# Substitutions in a nanobody against a Mesorhizobium protein

The target is a hydantoinase B/oxoprolinase domain-containing protein from an unclassified Mesorhizobium.

Target sequence: MPGVPDEVIRACHDAIESAAAPFGATRVRVSSAGLVRQLSRDTISAPVEVSIDYVRQGSVETRQAPIKCELNATGSVIGLT

Starting nanobody, numbered sequentially along the chain: QVQLQESGGGLVQPGGSLRLSCAASGRTSRSDIKSWFRQAPGKEREFVAVAYSGGRLTFYADSVQGRFTVSRDDAKNTVYLQMNSLKPEDTAVYYCAILKFDSRGELIMYWGQGTQVTVSA

Predicted complex (target, then binder):
């Protein structure tokens, strides 16, 4: 799905991976789920679909959710809603 | 900037239930990641449960899956852990933790003071 630029996808992926690591996540996948939206002068919202893998005894569990990735003017992620 | 205080711990018999609460003061948001960890004597602090994205996405450690439920009430700045079917191996100090991005994009984890849960026959 076009909409979110690759640079923003990479920033969101890296932020989500960092945020999920303390809780046992082993793999994060992020794809565009729509168009970037300007929230304010200095912030944007990027809709993404996120899959997070957790290794469990005997299996891999995947959690999926739509998430809005909020970025500041310098392209750093400042929120995940 | 965020202070966390757990409550609801105590002594309970095996098979019993407890509900832990964690009150947050200071600025929190729906984007914050809210979680529970625990530490038994002589062991490393271990992950218990996490609620992402306002509670829409949750995940649990294998040892508590099916017995514990994390939930959050963002309007009250509170996160909960409902603990059912408690076992002696659940005995630990339970810590609330919030993971938050600052305005520059840095991740910051805030920890509570902990509340003791003791499960004893």

All structures and binding effects described here come from computation, and none was measured in a laboratory.

## Step 1: V50I/L99Q

Q: Is V50I/L99Q expected to increase the binder's affinity for the target?

A: No; a large decrease is expected. Binder V50 in CDR2 and L99 in CDR3 both rest against target F23, and L99 also meets target A19. The variant cannot be placed reliably. Polar glutamine may suit this nonpolar patch poorly, but the two substitutions cannot be judged separately here. The starting design remains the parent sequence, the best design so far and the basis for the next step.

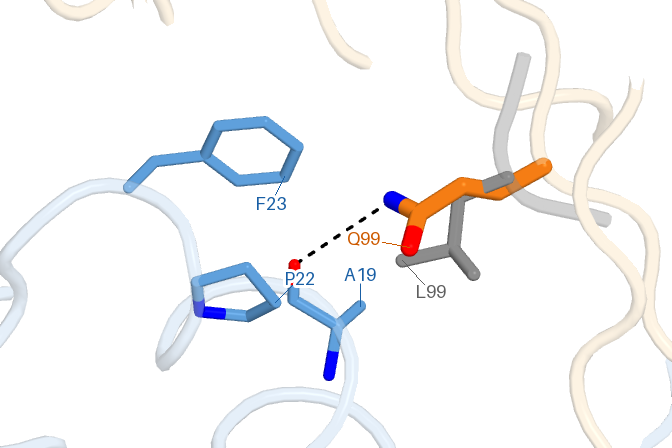
L99Q beside target A19, P22 and F23, with the old side chain gray, the new one orange and target residues blue. These views use one predicted model apiece and draw its polar contacts as dashes; some don't hold up in repeat predictions, and the text doesn't count them.

## Step 2: Y52M/G105Y

Q: Should Y52M/G105Y be avoided?

A: Yes, predicted binding drops sharply. Binder Y52 in CDR2 lies against target A20 and F23 and hydrogen-bonds to target Y54, while G105 in CDR3 grazes target S76, V77 and I78. Methionine removes the ring and hydroxyl, and tyrosine adds bulk where there was no side chain. Either could matter, but there is no dependable model of the variant complex.

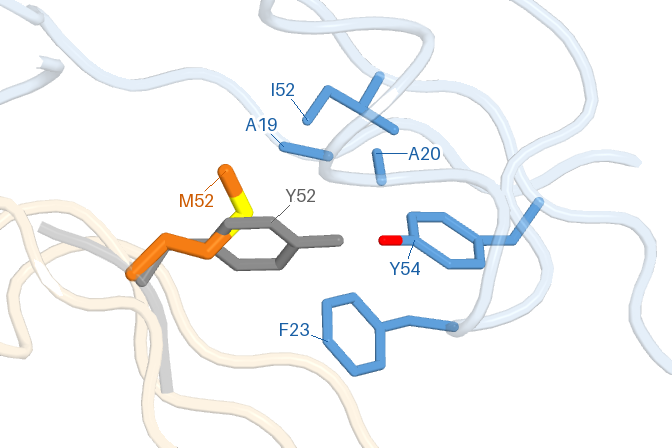
Y52M with target A19, A20, F23, I52 and Y54.

## Step 3: V50L/S103I

Q: Does V50L/S103I retain, exceed or fall short of the parent sequence's predicted binding?

A: It falls far short. In the parent sequence, V50 touches target F23, and S103 in CDR3 makes a backbone hydrogen bond to target N72. Both replacements are larger and might crowd their surroundings, though the variant's placement is too uncertain to show this.

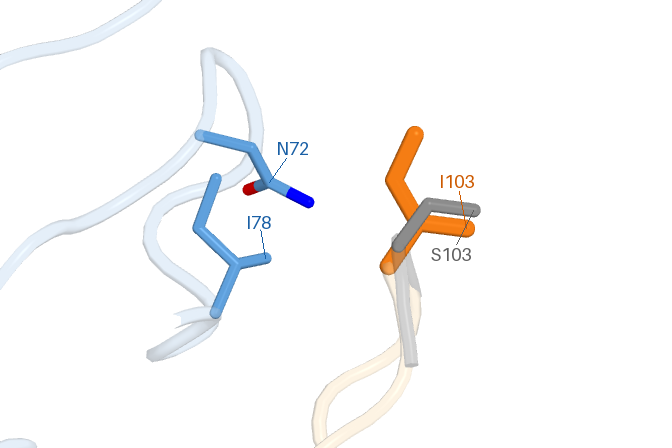
S103I with target N72 and I78.

## Step 4: L99W

Q: Should L99W be considered a downgrade from the parent sequence?

A: Yes, a large downgrade is predicted. Tryptophan keeps leucine's contact with target F23 but trades target A19 for P22. Elsewhere in CDR3, F101 loses target V77, L107 loses target S18, and M109 loses target P22. The bulky ring seems to displace the loop, so hydrophobic character alone is not enough here.

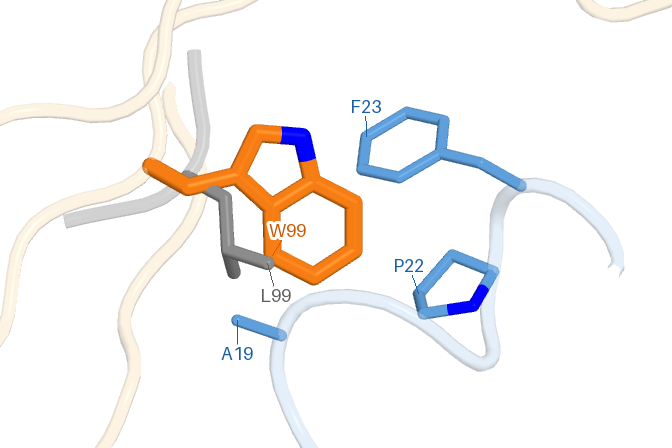
L99W with target A19, P22 and F23.

## Step 5: F101N

Q: True or false: F101N would cost the binder some of its binding.

A: True, a loss is predicted. Binder F101 in CDR3 nestles among target A15, V77, I78 and L80. Asparagine still touches target I78 and hydrogen-bonds to the backbone of target V77, but gives up the other packing. The new bond apparently cannot replace a ring covering a hydrophobic patch.

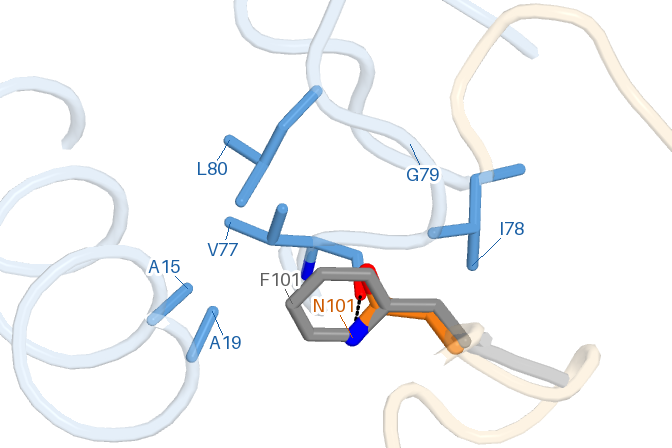
F101N with target A15, A19, V77, I78, G79 and L80.

## Step 6: Y52I/L57E

Q: If the Y52I/L57E variant were made, would it lose grip on the target?

A: Yes, its grip is expected to loosen. In CDR2, isoleucine loses tyrosine's contacts with target A20, F23 and Y54 and only brushes target I67. Binder L57 lies against target R63 and A65, whereas glutamate keeps only A65 and forms no salt bridge with the arginine. Binder S31, L99 and F101 also lose contacts, suggesting a poorer fit across the interface.

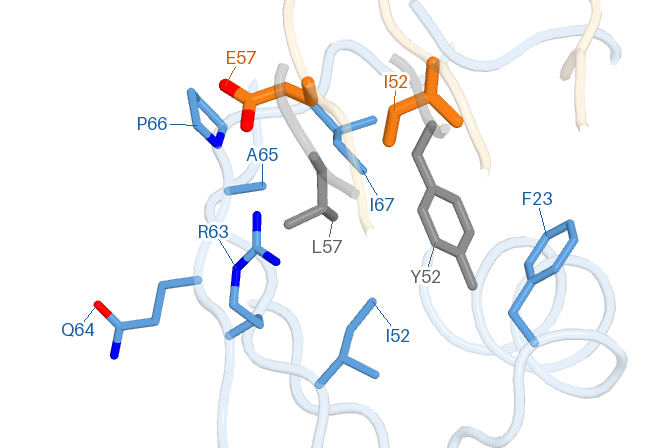
Y52I/L57E with target F23, I52, R63, A65 and I67.

## Step 7: V50L/F59Y

Q: Is V50L/F59Y expected to increase affinity?

A: No; a steep decrease is expected. Binder F59 in CDR2 leans on target Y54 and R56, and binder V50 on target F23. No trustworthy arrangement emerges for the variant. V50L also appears in step 3, which casts suspicion on leucine, but the added hydroxyl at position 59 may contribute.

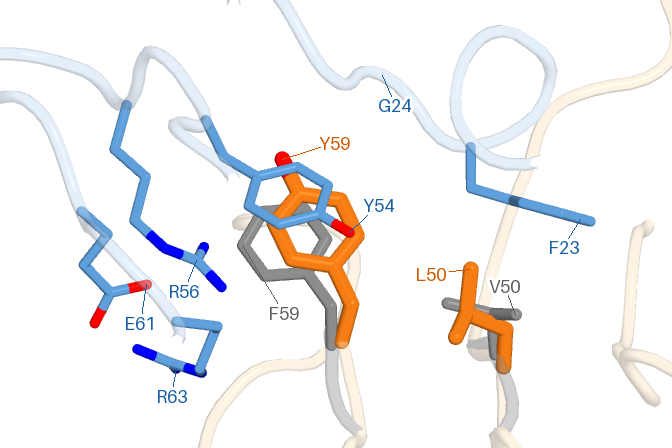
V50L/F59Y laid onto the parent sequence's pose, with target F23, Y54, R56, E61 and R63.

## Step 8: F101D

Q: Should F101D be avoided?

A: Yes, computed binding drops greatly. The modelling finds no reliable bound position. Aspartate would put a negative charge where the binder's ring covers target A15, V77, I78 and L80. The cost of stripping water from that charge may explain why it fares worse than the similarly sized but neutral asparagine.

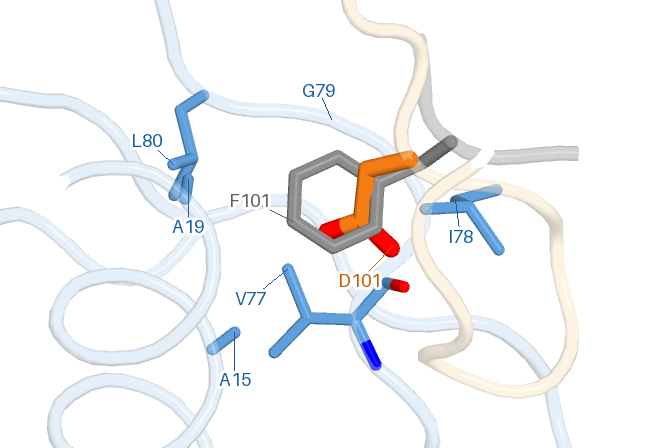
F101D laid onto the parent sequence's pose, with target A15, V77, I78 and L80.

## Step 9: G54S/R56F

Q: Does G54S/R56F retain, exceed or fall short of the parent sequence's predicted binding?

A: It exceeds it and becomes the parent sequence. Binder R56 in CDR2 only skims target P66, and its replacement has no lasting contact. Neither does glycine or serine at binder position 54. The contacts do not explain the gain, though a stiffer loop or less positive charge could play a part.

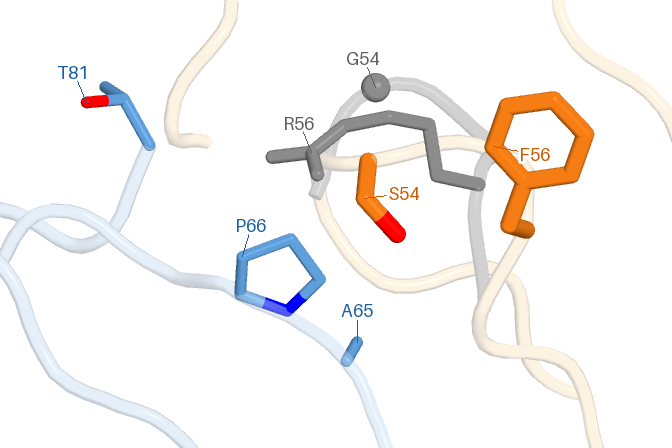
G54S/R56F with target A65, P66 and T81.

## Step 10: Y52F/S53G

Q: Is Y52F/S53G a downgrade from the parent sequence?

A: Yes, the predicted downgrade is large. Phenylalanine stays against target A20 and F23 and reaches A19, but loses target I52 and the hydrogen bond to target Y54. Glycine gives up binder S53's hydrogen bond to the backbone of target L80 and may make CDR2 more flexible. Binder F101 and M109 also shed contacts. This pairing does not isolate either substitution.

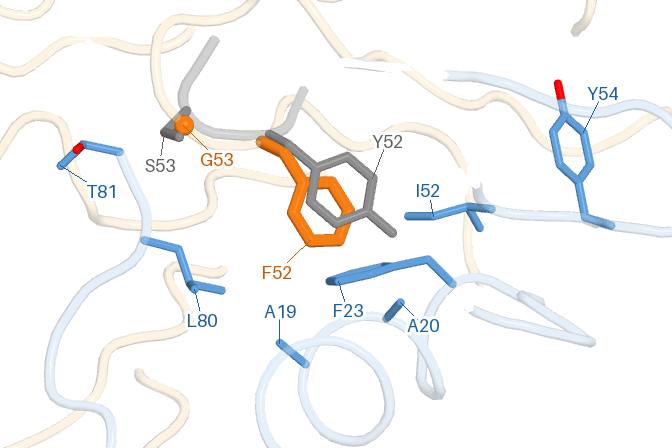
Y52F/S53G with target A19, A20, F23, I52, Y54 and L80.

## Step 11: R104N/L107M

Q: True or false: R104N/L107M would cost the binder some binding.

A: True, binding is predicted to weaken. In CDR3, position 104 stays at the fringe of target N72 and S76, and methionine meets target S18 and A19 as leucine does. Binder F101 loses target A19, hinting at a shift along the target helix, but the contacts otherwise explain little.

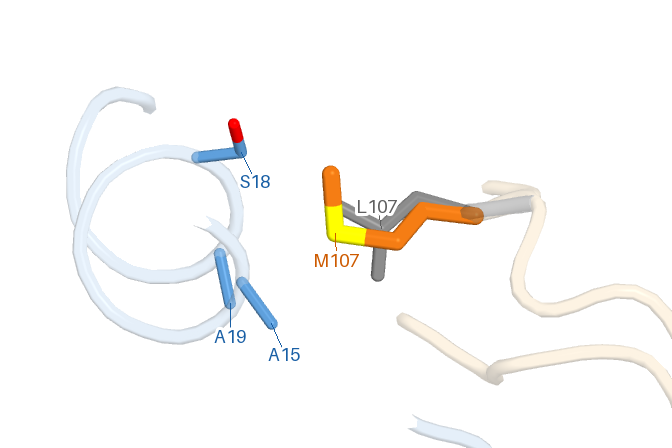
L107M with target A15, S18 and A19.

## Step 12: L57H/F101Q

Q: Would the L57H/F101Q variant lose grip on the target?

A: Yes, its modelled grip loosens greatly. Binder L57 rests on target R63 and A65, and binder F101 covers the hydrophobic patch around target I78. Both replacements are more polar, and the variant has no credible placement. The result fits the earlier losses with polar residues at 101, although histidine may share responsibility.

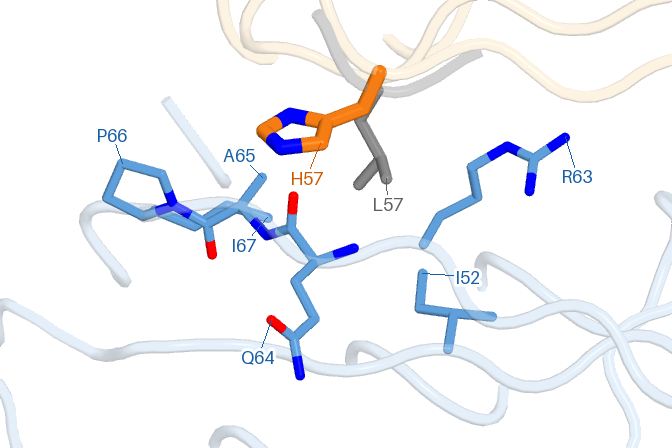
L57H laid onto the parent sequence's pose, with target I52, R63, Q64, A65 and I67.

## Step 13: T58D

Q: Is T58D expected to increase affinity?

A: Yes, an increase is expected, and T58D joins the parent sequence. This CDR2 position keeps its backbone hydrogen bond to target R63. Nearby, binder S53 gains a hydrogen bond to the backbone of target T81, and binder L57 gains packing against target I52 and Q64. Aspartate may help indirectly by settling the loop. Its charge could also suit the arginines on this part of the target, though it forms no salt bridge.

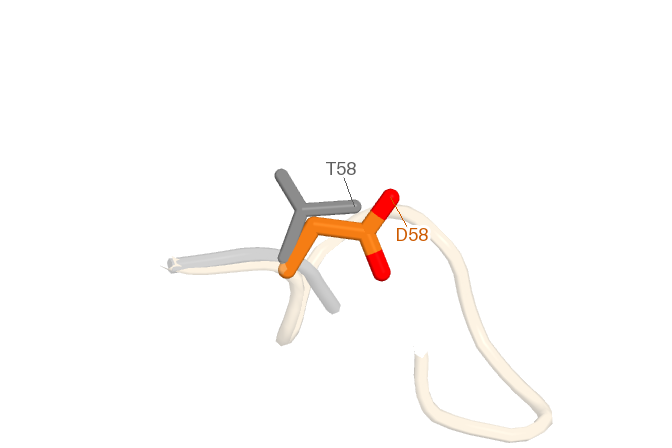
T58D, with no target residue close enough to be drawn.

## Step 14: Y52F/F56A

Q: Should Y52F/F56A be avoided?

A: No, it boosts predicted binding, and both substitutions are carried forward. In the current parent sequence, Y52 touches target I52 and hydrogen-bonds to target Y54. Phenylalanine gives up that bond but lies against target A20, F23 and I52. Binder position 56 only grazes target R63, Q64 and A65, before and after. Better ring packing is plausible, but neither substitution can claim the gain alone. The hydroxyl is dispensable here, which points toward S53G as the problem in step 10, albeit in a different background.

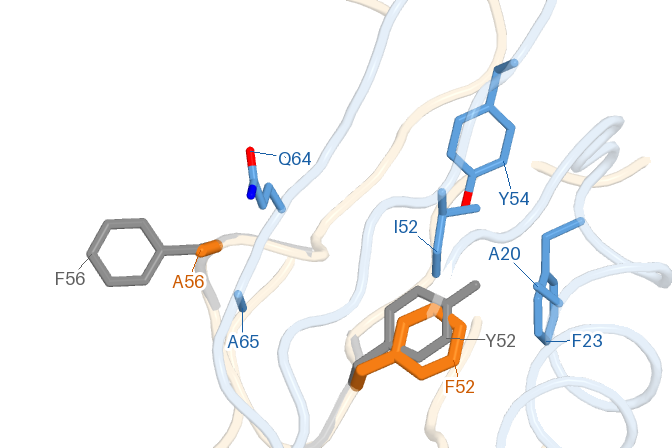
Y52F/F56A with target A20, F23, I52, Y54, Q64 and A65.

## Step 15: S31T/S35W

Q: Does S31T/S35W retain, exceed or fall short of the parent sequence's predicted binding?

A: It falls short by a wide margin. In CDR1, threonine keeps target G79 but exchanges target L80 for T81. Tryptophan keeps serine's contact with target F23 and adds P22. Binder I33 and F37 lose target F23 while binder F59 gains it, suggesting that the added bulk rearranges the pocket around that ring. The threonine's share is unknown.

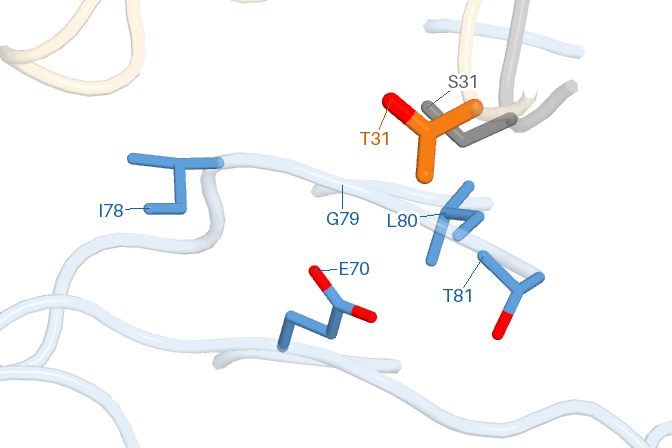
S31T with target E70, I78, G79, L80 and T81.

## Step 16: S54T/S103T

Q: Should S54T/S103T count as a downgrade?

A: No, it is predicted to be essentially a lateral move, and the parent sequence stays. Binder position 54 remains in glancing contact around target A65 and I67, and T103 preserves the backbone hydrogen bond to target N72. Both sites seem to have room for an extra methyl group.

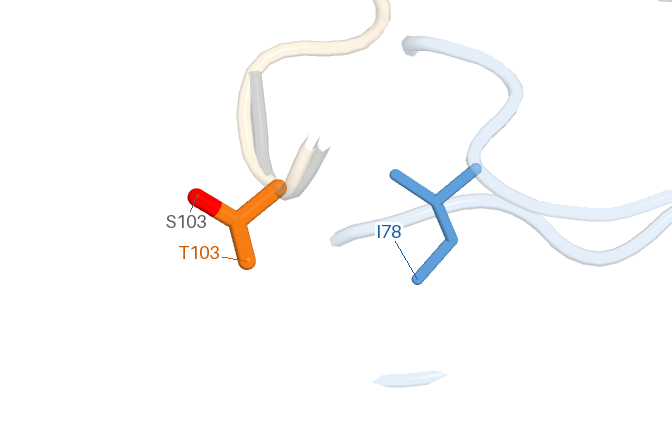
S103T with target I78.

## Step 17: F52I/S103F

Q: True or false: F52I/S103F would cost the binder some binding.

A: True, a heavy loss is predicted. Isoleucine loses target F23 and scarcely reaches target A20 and I52, while neighboring binder S53 loses its hydrogen bond to target L80. Binder F103 keeps the backbone bond to target N72. As in step 6, isoleucine seems a poor stand-in for a flat ring, though neither step tests it alone.

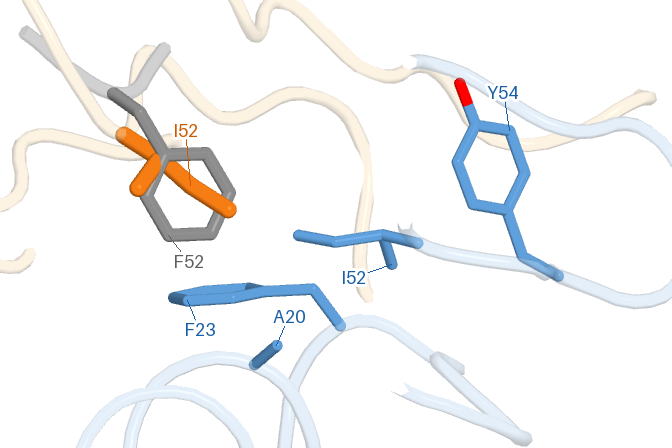
F52I with target A20, F23, I52 and Y54.

## Step 18: V50I

Q: If V50I were made alone, would the binder lose grip?

A: Yes, a looser grip is expected. Isoleucine still touches target F23, but binder I33 and F52 lose that ring, and F52 also loses target A20. One extra carbon appears enough to push the neighboring side chains out of contact.

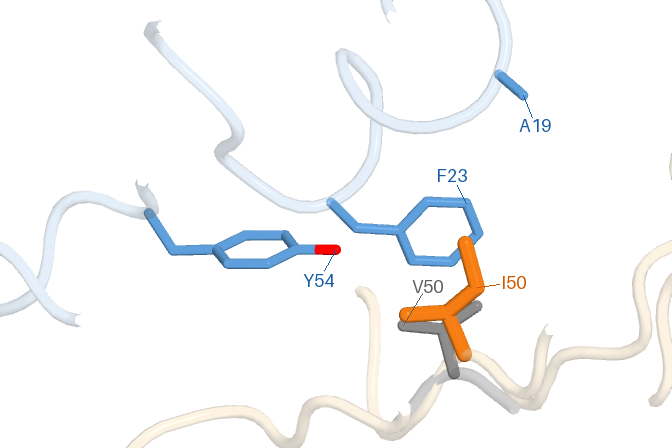
V50I with target A19, F23 and Y54.

## Step 19: S35N

Q: Is S35N expected to increase affinity?

A: No; little change is expected, and it is not kept. Asparagine in CDR1 meets target F23 as serine does, and binder M109 loses target P22 at no evident cost. This edge of the pocket seems to accept a modestly larger polar side chain.

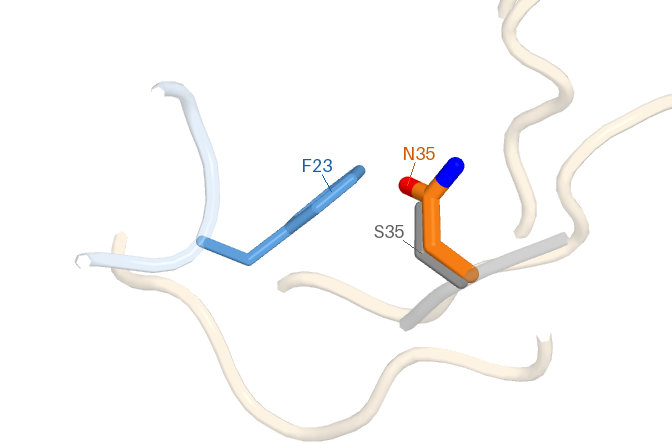
S35N with target F23.

## What the predictions favor

The best design comes from step 14. It carries Y52F/G54S/R56A/T58D relative to the start and is predicted to bind far better.

Final sequence: QVQLQESGGGLVQPGGSLRLSCAASGRTSRSDIKSWFRQAPGKEREFVAVAFSSGALDFYADSVQGRFTVSRDDAKNTVYLQMNSLKPEDTAVYYCAILKFDSRGELIMYWGQGTQVTVSA

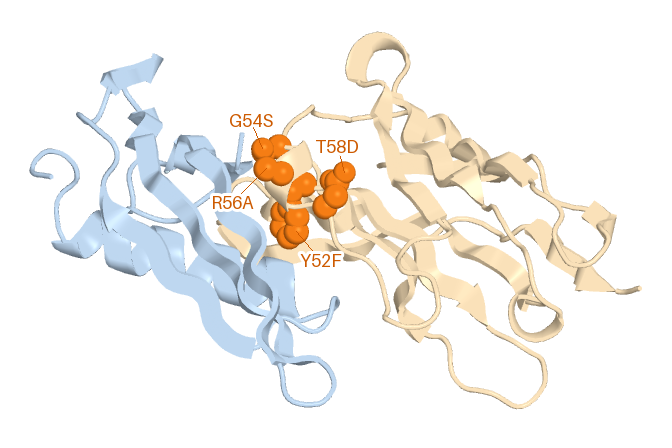
The whole final complex, with the target pale blue, the binder pale orange and side chains that differ from the start as orange spheres.

The predictions favor a snug, mostly hydrophobic pocket around target F23, built from binder I33, S35, F37, F47, V50, F52 and L99. Among the residues tried, the preferences are valine at 50, leucine at 99, serine or asparagine at 35, and an aromatic ring at 52. Binder F101 supplies another anchor, its ring covering target A15, V77, I78 and L80.

Along the target's strands, the favored design keeps binder S53 hydrogen-bonded to the backbone of target L80 and T81, hydrophobic side chains at binder positions 57 and 59, and a salt bridge from framework D62 to target R56. All the predicted gains come from CDR2, and several of the substitutions involved make little direct side-chain contact.

The predictions argue against extra bulk at binder positions 50 and 99 and against polar or charged residues at 101. With less certainty, because these substitutions come only in pairs, they also disfavor tryptophan at 35, loss of the ring at 52, glycine at 53 and polar residues at 57.